Nanobody substitutions against a Microgenomates HEPN domain-containing protein

The binder covers a helical face of the target, a HEPN domain-containing protein from the Microgenomates group. Methionine, leucine and tyrosine side chains form a nonpolar patch there, with polar and charged residues around it. The binder is a 112-residue nanobody (VHH).

Target sequence: MNTYISLSSLAMDLDRVSLGLYRKSYKMADRFTQEALKRKKEIDTRKVKPYVAKLLDDMERSLQSRDYVRKAEDALMYSTLFQNAALKSK

Starting nanobody sequence: EVQLVESGGGLVQAGGSLRLSCVASGISFSNNETAWYRQPPGNERDWVATIFKKVTVYADSVKGRFTVSRDNAKNTLYLQMNSLEPEDTATYYCWDLDTNIWGQGTLVTVSS

Predicted structure:
């Protein structure tokens, strides 16, 4: 899978996690949390820069938070970081 | 004009500490993804650490020893380097993603 598409899609999933949590749409937030985790597993870490690989692990850990305010803030930050990484991969 | 200026490099003995600074002008660091890279003598630039808002991430070789931080009031990015080793010898650069601007670099030499 193309690195740009993979990282951009992950960023979109995380944006939807953040939006779902802010709107208290917890089914939506959970669905896109699972999509983000699935997409992380599909990303070939050999094809991304080392800092991106570290961000992927940190992002996965952040999605386990039971503090929904923190989880929403983190999801938005990781969404931005992965979108930036996607643009730089082109 | 956007400029990034690193400072704080120098000669230090193994086990010592240094704090590097990167002062920005022409941009605000507060919402930008920024990073520290280093270039050991005769080698390519290596990623050291990245900071974006509250997110920090480190290369394995420096994790637990280096800390990146930002002072938004001073528009300054910091790299605190503890427990320095000779293999940390390099020219250290700050980098701003949004502008793709690099600083001039500051040399860190760690003697055994």
């Amino acid at each position: 899978m193309n690195t740009y598409i993979s990282l951009s899609s992950l960023a979109m999933d995380l944006d939807r996690v953040s939006l779902g949590l802010y709107r208290k749409s917890y089914k939506m937030a959970d669905r896109f949390t699972q999509e983000a985790l699935k997409r992380k597993k599909e990303i070939d870490t050999r094809k991304v820069k080392p800092y991106v690989a570290k961000l992927l692990d940190d992002m996965e850990r952040s999605l386990q938070s039971r503090d929904y305010v923190r989880k929403a803030e983190d999801a938005l930050m990781y969404s931005t970081l992965f979108q930036n990484a996607a643009l730089k991969s082109k | 004009e956007v400029q990034l200026v690193e400072s704080g490099g120098g000669l230090v003995q193994a086990g010592g500490s240094l704090r590097l600074s990167c002062v920005a002008s022409g941009i605000s660091f507060s919402n930008n993804e920024t990073a520290w890279y280093r270039q050991p003598p005769g080698n390519e630039r290596d990623w050291v650490a990245t900071i974006f808002k509250k997110v920090t991430v480190y290369a394995d070789s420096v994790k637990g020893r280096f800390t990146v931080s930002r002072d938004n009031a001073k528009n300054t990015l910091y790299l605190q380097m503890n427990s320095l080793e000779p293999e940390d010898t390099a020219t250290y650069y700050c980098w701003d993603l949004d502008t793709n601007i690099w600083g001039q670099g500051t040399l860190v030499t760690v003697s055994s």

The structures and binding outcomes described here are all predictions, with no affinity measurements to back them. Residues are numbered sequentially along each chain, without an antibody numbering scheme, and substitutions always refer to the binder.

In the starting model, the binder's CDR2 loop lies across target M77, Y78, T80 and L81. CDR1 reaches target L81 and N84, and CDR3 meets target N84 and K88. From the binder's framework, W47 rests against target P50, Y51 and K54, and D60 forms a salt bridge with that lysine. Each variant is made from, and compared with, the working design, meaning the best one so far.

The first variant is V55I, at a CDR2 valine that touches target M77, Y78 and L81. Predicted affinity rises, and I55 enters the working design. Isoleucine has the same neighbours, so no new partner explains the gain. Its extra carbon may simply fit the available space a little better.

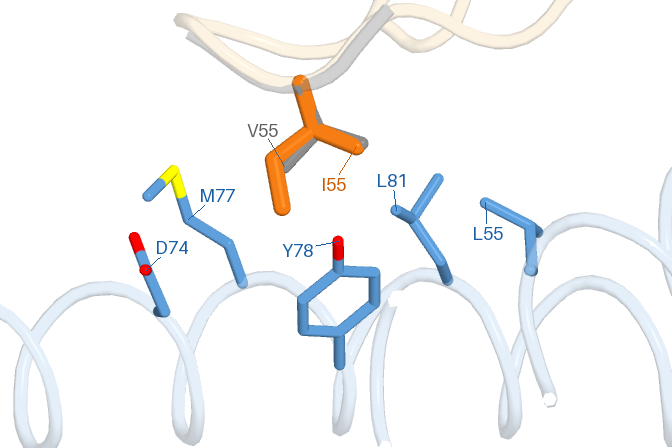
V55I beside target M77, Y78 and L81, with the old side chain gray, the new one orange and target residues blue, as in all the close-ups. These views use one predicted model apiece and draw its polar contacts as dashes; the text follows the consensus of the predictions, so the two can differ.

V57E and W95G come together. In CDR2, V57 lies against target K54 and L55, while W95 in CDR3 leans on target K88. The modelled interaction gets much weaker, and the nanobody has no reliable placement on the target. A charge beside a leucine and the loss of a large ring are both plausible costs, which this pair cannot separate.

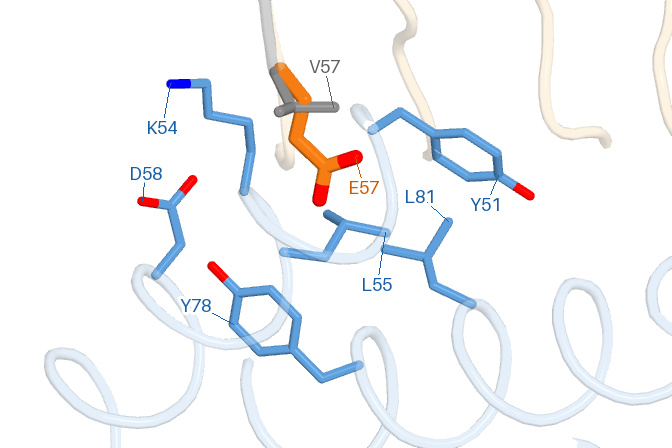
V57E laid onto the working design's pose, near target K54, L55 and D58.

L97I alters a CDR3 leucine that contacts target N84 and K88. Predicted affinity holds about level, so leucine stays. Isoleucine keeps the K88 contact and adds a backbone hydrogen bond to it, but no longer rests on N84. The position seems indifferent to where the side chain branches.

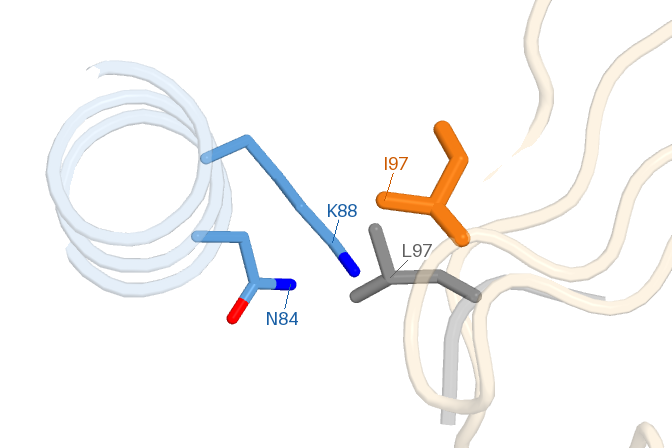
L97I with target N84 and K88.

The next variant combines K53G, at a CDR2 lysine resting on target M77, with D98N, at a CDR3 aspartate that has no lasting target contact. Predicted affinity falls sharply, and the complex cannot be modelled with confidence. Glycine removes the side chain that met M77 and may loosen the loop, although an indirect effect of D98N is also possible.

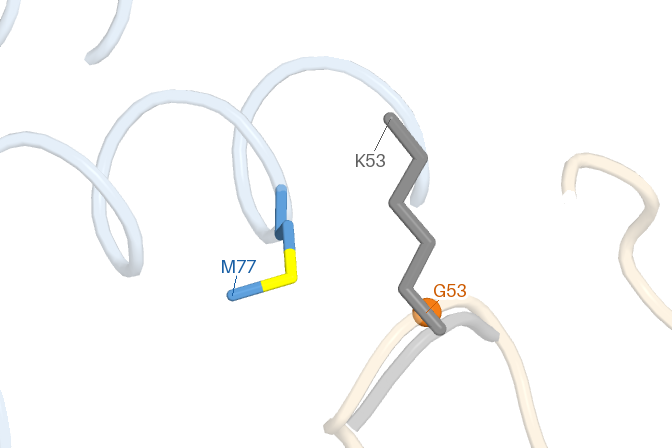
K53G on the working design's pose, next to target M77.

T50L replaces a CDR2 threonine that only grazes target Y51. The modelled interaction gets stronger, and L50 is carried forward. Leucine settles against the tyrosine, probably because its longer nonpolar side chain spans a gap that threonine leaves open. Elsewhere, binder L97 gains a backbone hydrogen bond to target K88 and loses touch with N84.

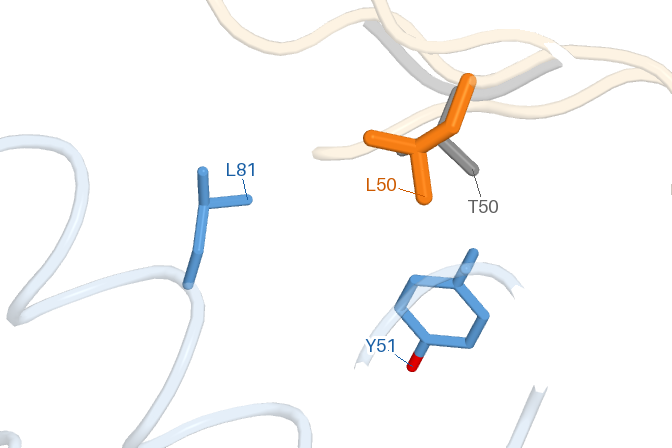
T50L with target Y51 and L81.

I55F puts an aromatic ring where isoleucine meets target M77, Y78 and L81. The result is a much weaker modelled interaction, with no dependable binding pose. Phenylalanine is as nonpolar as these neighbours could need, so the likely problem is that its rigid ring is too large for the space.

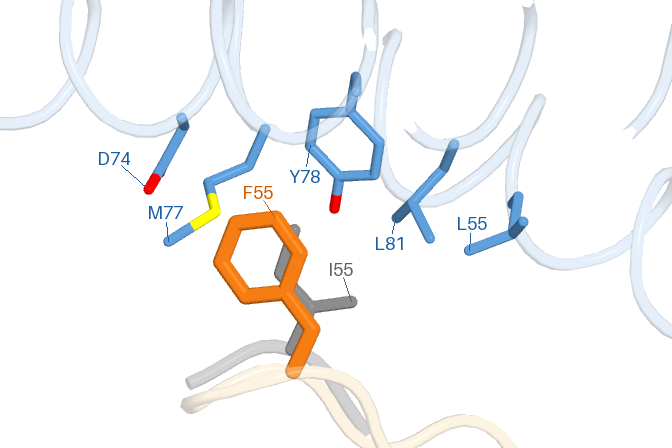
I55F among target M77, Y78 and L81.

In L97P, the leucine being replaced contacts target K88 and hydrogen bonds to it through the backbone. Predicted affinity drops steeply. Proline still touches K88, but the hydrogen bond is gone. Since proline lacks an amide hydrogen and restricts the backbone, it may disturb the shape of CDR3 more broadly.

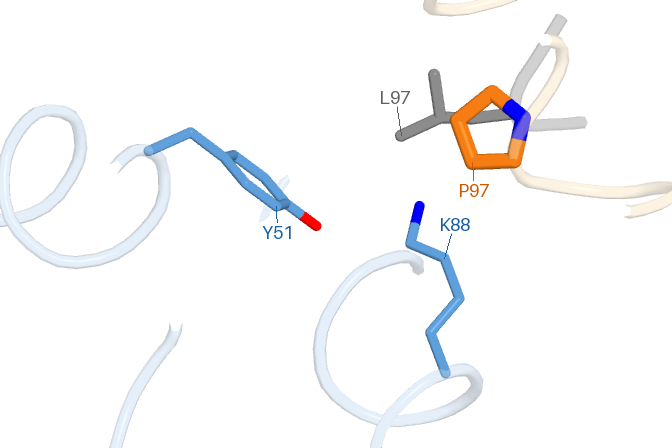
L97P with target Y51 and K88.

F52V is paired with T99N. The CDR2 phenylalanine covers target M77, T80 and L81, whereas the CDR3 threonine makes no consistent contact. The modelled interaction weakens greatly, leaving the nanobody's position uncertain. Valine probably cannot cover the surface that the ring did, though the effect of T99N is not isolated.

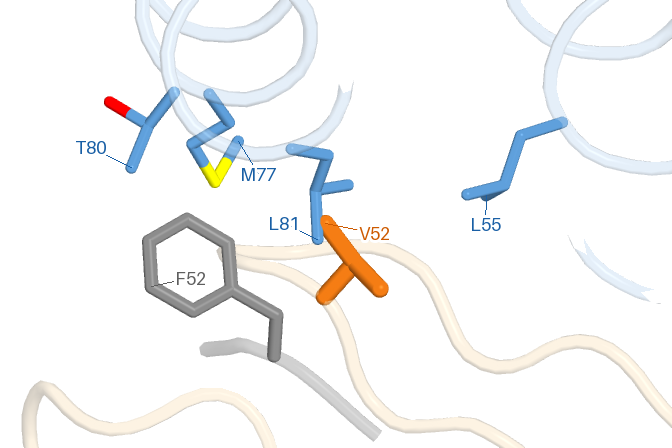
F52V superimposed on the working design's pose, with target M77, T80 and L81.

Another variant joins E33I with V57W. The CDR1 glutamate touches target L81 and hydrogen bonds to N84, and the valine sits against target K54 and L55. Predicted affinity falls a long way, and no trustworthy pose emerges. One substitution removes a hydrogen-bonding group and the other adds considerable bulk, so this variant alone cannot say which is responsible.

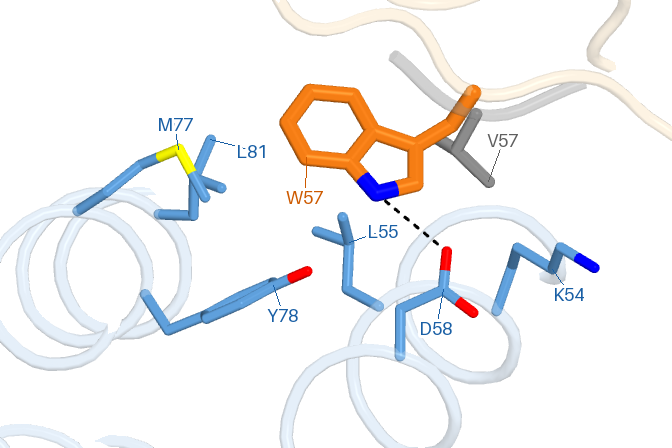
V57W near target K54, L55 and D58.

L50R and L97F change the leucine on target Y51 and the leucine on target K88. Here the modelled interaction becomes far weaker, without a well-defined complex. Arginine brings a charge into a nonpolar contact, and phenylalanine may crowd CDR3. Either could account for the loss.

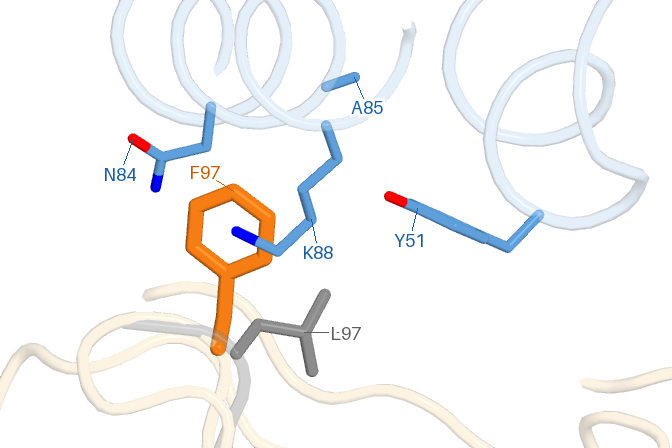
L97F placed on the working design's pose, near target Y51, N84 and K88.

F52Y and K54R both lie in CDR2. Binder F52 covers target M77, T80 and L81. Binder K54 touches M77 and by now forms salt bridges with target E73 and D74, close to the like charge of target R70. Predicted affinity rises, and both substitutions join the working design. Tyrosine keeps the ring's contacts, while arginine keeps the salt bridges and the M77 contact and also lies against R70. Its flat, broad charged group may suit this cluster, but the gain belongs to the pair. The backbone hydrogen bond from binder L97 to target K88 disappears, suggesting that it is dispensable.

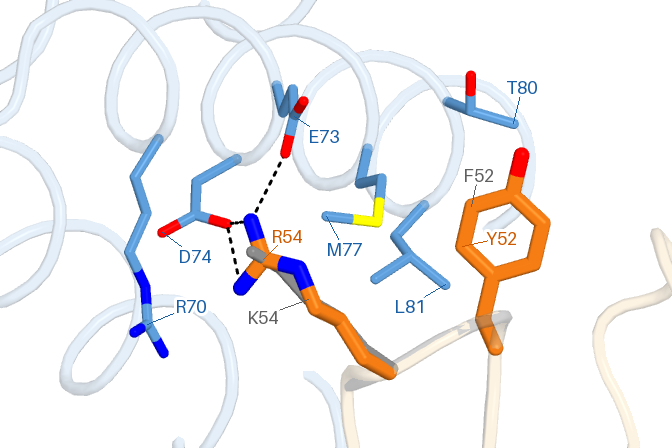
F52Y and K54R with target R70, E73, D74, M77, T80 and L81.

V57Q introduces a polar side chain where valine touches target K54 and L55. The modelled interaction gets weaker, so valine remains. Glutamine keeps the K54 contact and hydrogen bonds to target D58, but gives up L55, and binder W47 loses contact with target P50. The new bond apparently does not repay the lost nonpolar packing.

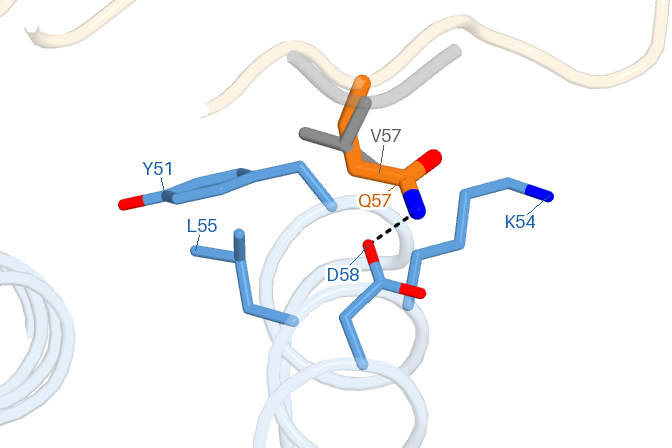
V57Q with target K54, L55 and D58.

I55S trims the side chain that lies on target M77, Y78 and L81. There is little change in predicted affinity, and the working design keeps isoleucine. Serine touches only M77, binder R54 loses its own M77 contact, and binder E33 gains a salt bridge to target K88. That bridge may offset the losses. In this background, position 55 seems to tolerate a small residue far better than it earlier tolerated a large one.

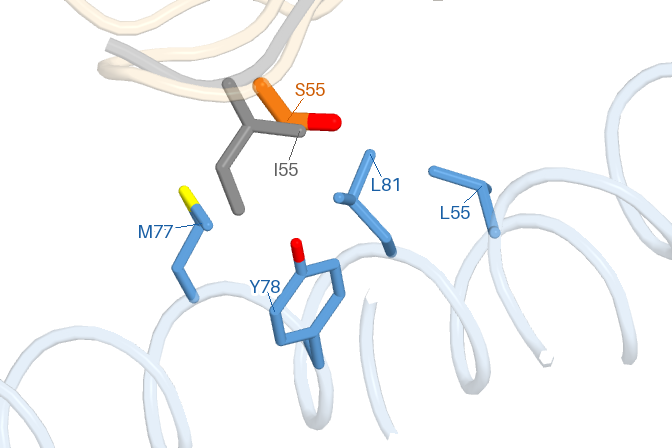
I55S beside target M77, Y78 and L81.

L97V shortens the leucine resting on target K88. The modelled interaction is essentially unchanged, and the substitution is not kept. Valine only brushes the lysine, which suggests that this side-chain contact contributes little.

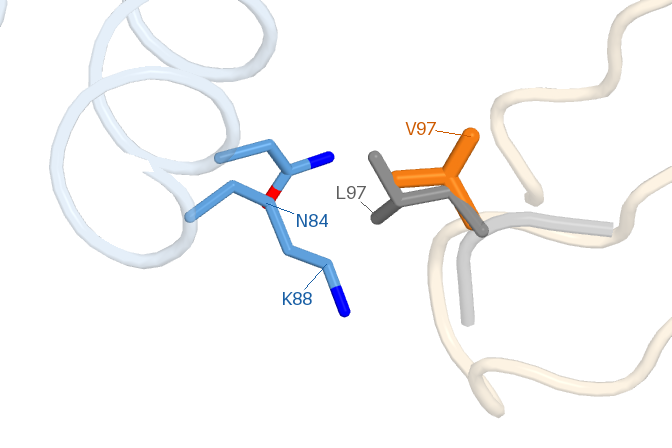
L97V with target N84 and K88.

Y52I exchanges the ring over target M77, T80 and L81 for a branched aliphatic side chain. Predicted affinity falls heavily, and the model no longer settles on a credible pose. With only this position changed, nonpolar character alone looks insufficient. The site probably needs a broad, flat ring, in line with the earlier variant containing F52V.

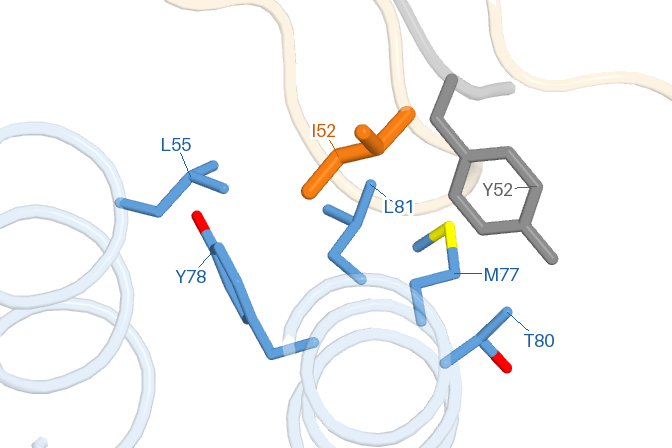
Y52I overlaid on the working design's pose, near target M77, T80 and L81.

L97A removes most of the side chain that contacts target K88. Predicted affinity stays much the same, and leucine is retained. Alanine makes a backbone hydrogen bond to K88, and binder N100 now touches the lysine. This again suggests that side-chain length matters little here among the aliphatic residues.

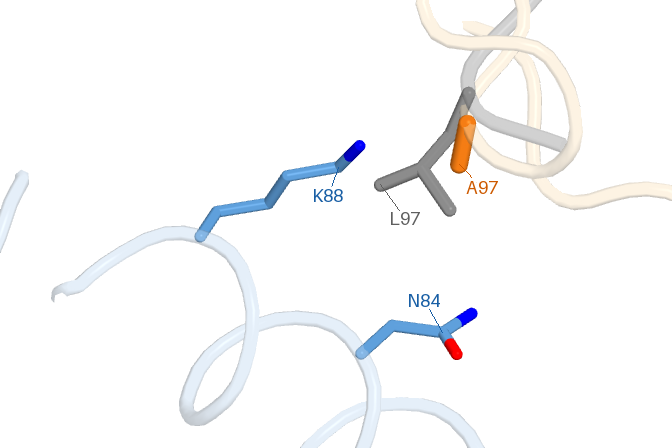
L97A with target N84 and K88.

Y52W and Y58R are made together in CDR2, where Y52 covers target M77, T80 and L81 and Y58 makes only glancing contact with target K54. The modelled interaction is about as strong as before, and neither is adopted. Tryptophan covers the same residues, consistent with a preference for aromatic rings, and arginine remains marginal to the interface. Binder E33 gains a salt bridge to target K88 and binder L97 reaches target Y51, with no net benefit.

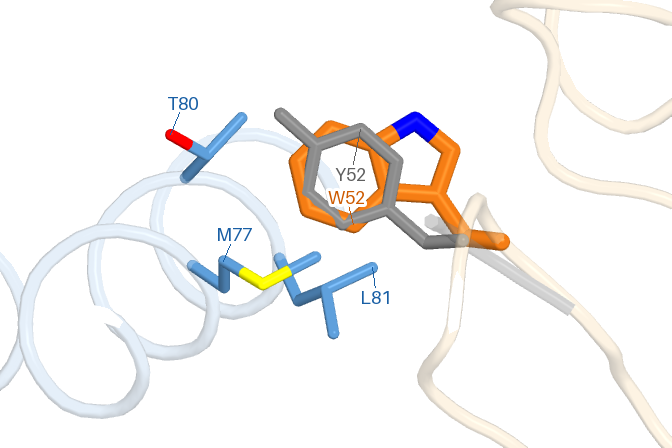
Y52W over target M77, T80 and L81.

E33D shortens the glutamate that touches target L81 and hydrogen bonds to N84. A large fall in predicted affinity follows, with no convincing pose. Aspartate keeps the charge but has less nonpolar stem, so it may hold its carboxylate too close to L81 while failing to reach N84.

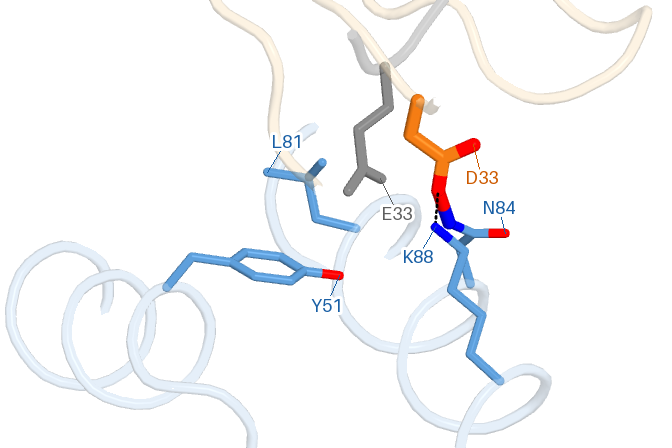
E33D near target L81, N84 and K88.

E33I, now on its own, replaces that same glutamate at target L81 and N84. The modelled interaction gets stronger, and I33 joins the working design. Isoleucine lies against both residues without the hydrogen bond, and binder L97 regains its backbone hydrogen bond to target K88. Taken with E33D, this suggests that nonpolar contact matters more than charge at position 33. It also points to V57W as the likelier problem in the earlier pair, although the background has since changed.

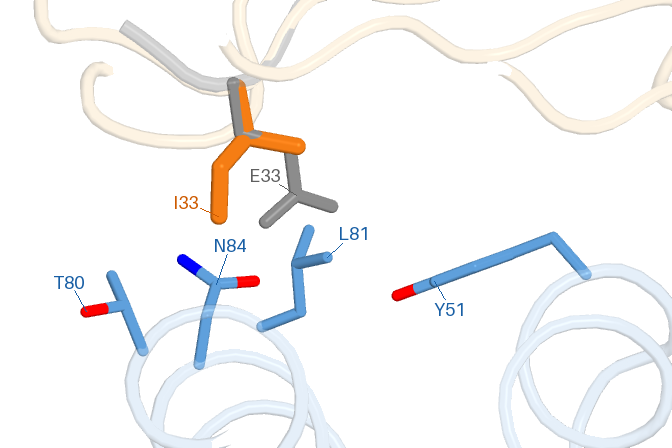
E33I with target Y51, T80, L81 and N84.

The best design overall carries E33I, T50L, F52Y, K54R and V55I. Its predicted affinity is far higher than that of the starting nanobody, and its interface is modelled with confidence.

Final nanobody sequence: EVQLVESGGGLVQAGGSLRLSCVASGISFSNNITAWYRQPPGNERDWVALIYKRITVYADSVKGRFTVSRDNAKNTLYLQMNSLEPEDTATYYCWDLDTNIWGQGTLVTVSS

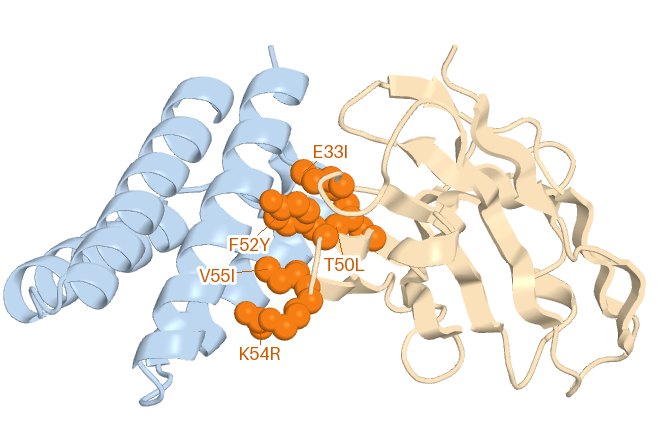
The whole final complex, with the target pale blue, the binder pale orange and side chains that differ from the start shown as orange spheres.

The predictions favor a binder that covers the target's nonpolar patch with side chains of the right size. Binder position 52 needs an aromatic ring over target M77, T80 and L81. Isoleucine at 33 suits target L81 and N84, leucine at 50 suits target Y51, and valine at 57 suits target K54 and L55. Position 55 does well with isoleucine and tolerates serine. At the charged edge, the favored design places R54, introduced together with Y52, against target E73 and D74. It also retains binder W47, K53, D60 and W95, whose individual contributions are untested. Position 97 accepts several aliphatic residues.

The predictions disfavor aspartate at 33, an aliphatic replacement for the ring at 52, phenylalanine at 55, glutamine at 57 and proline at 97. Glutamate or tryptophan at 57, arginine at 50, phenylalanine at 97 and glycine at 53 or 95 also call for caution, though each appears only in a paired variant. On this surface, the models give no support to trading well-fitted nonpolar contact for an extra hydrogen bond.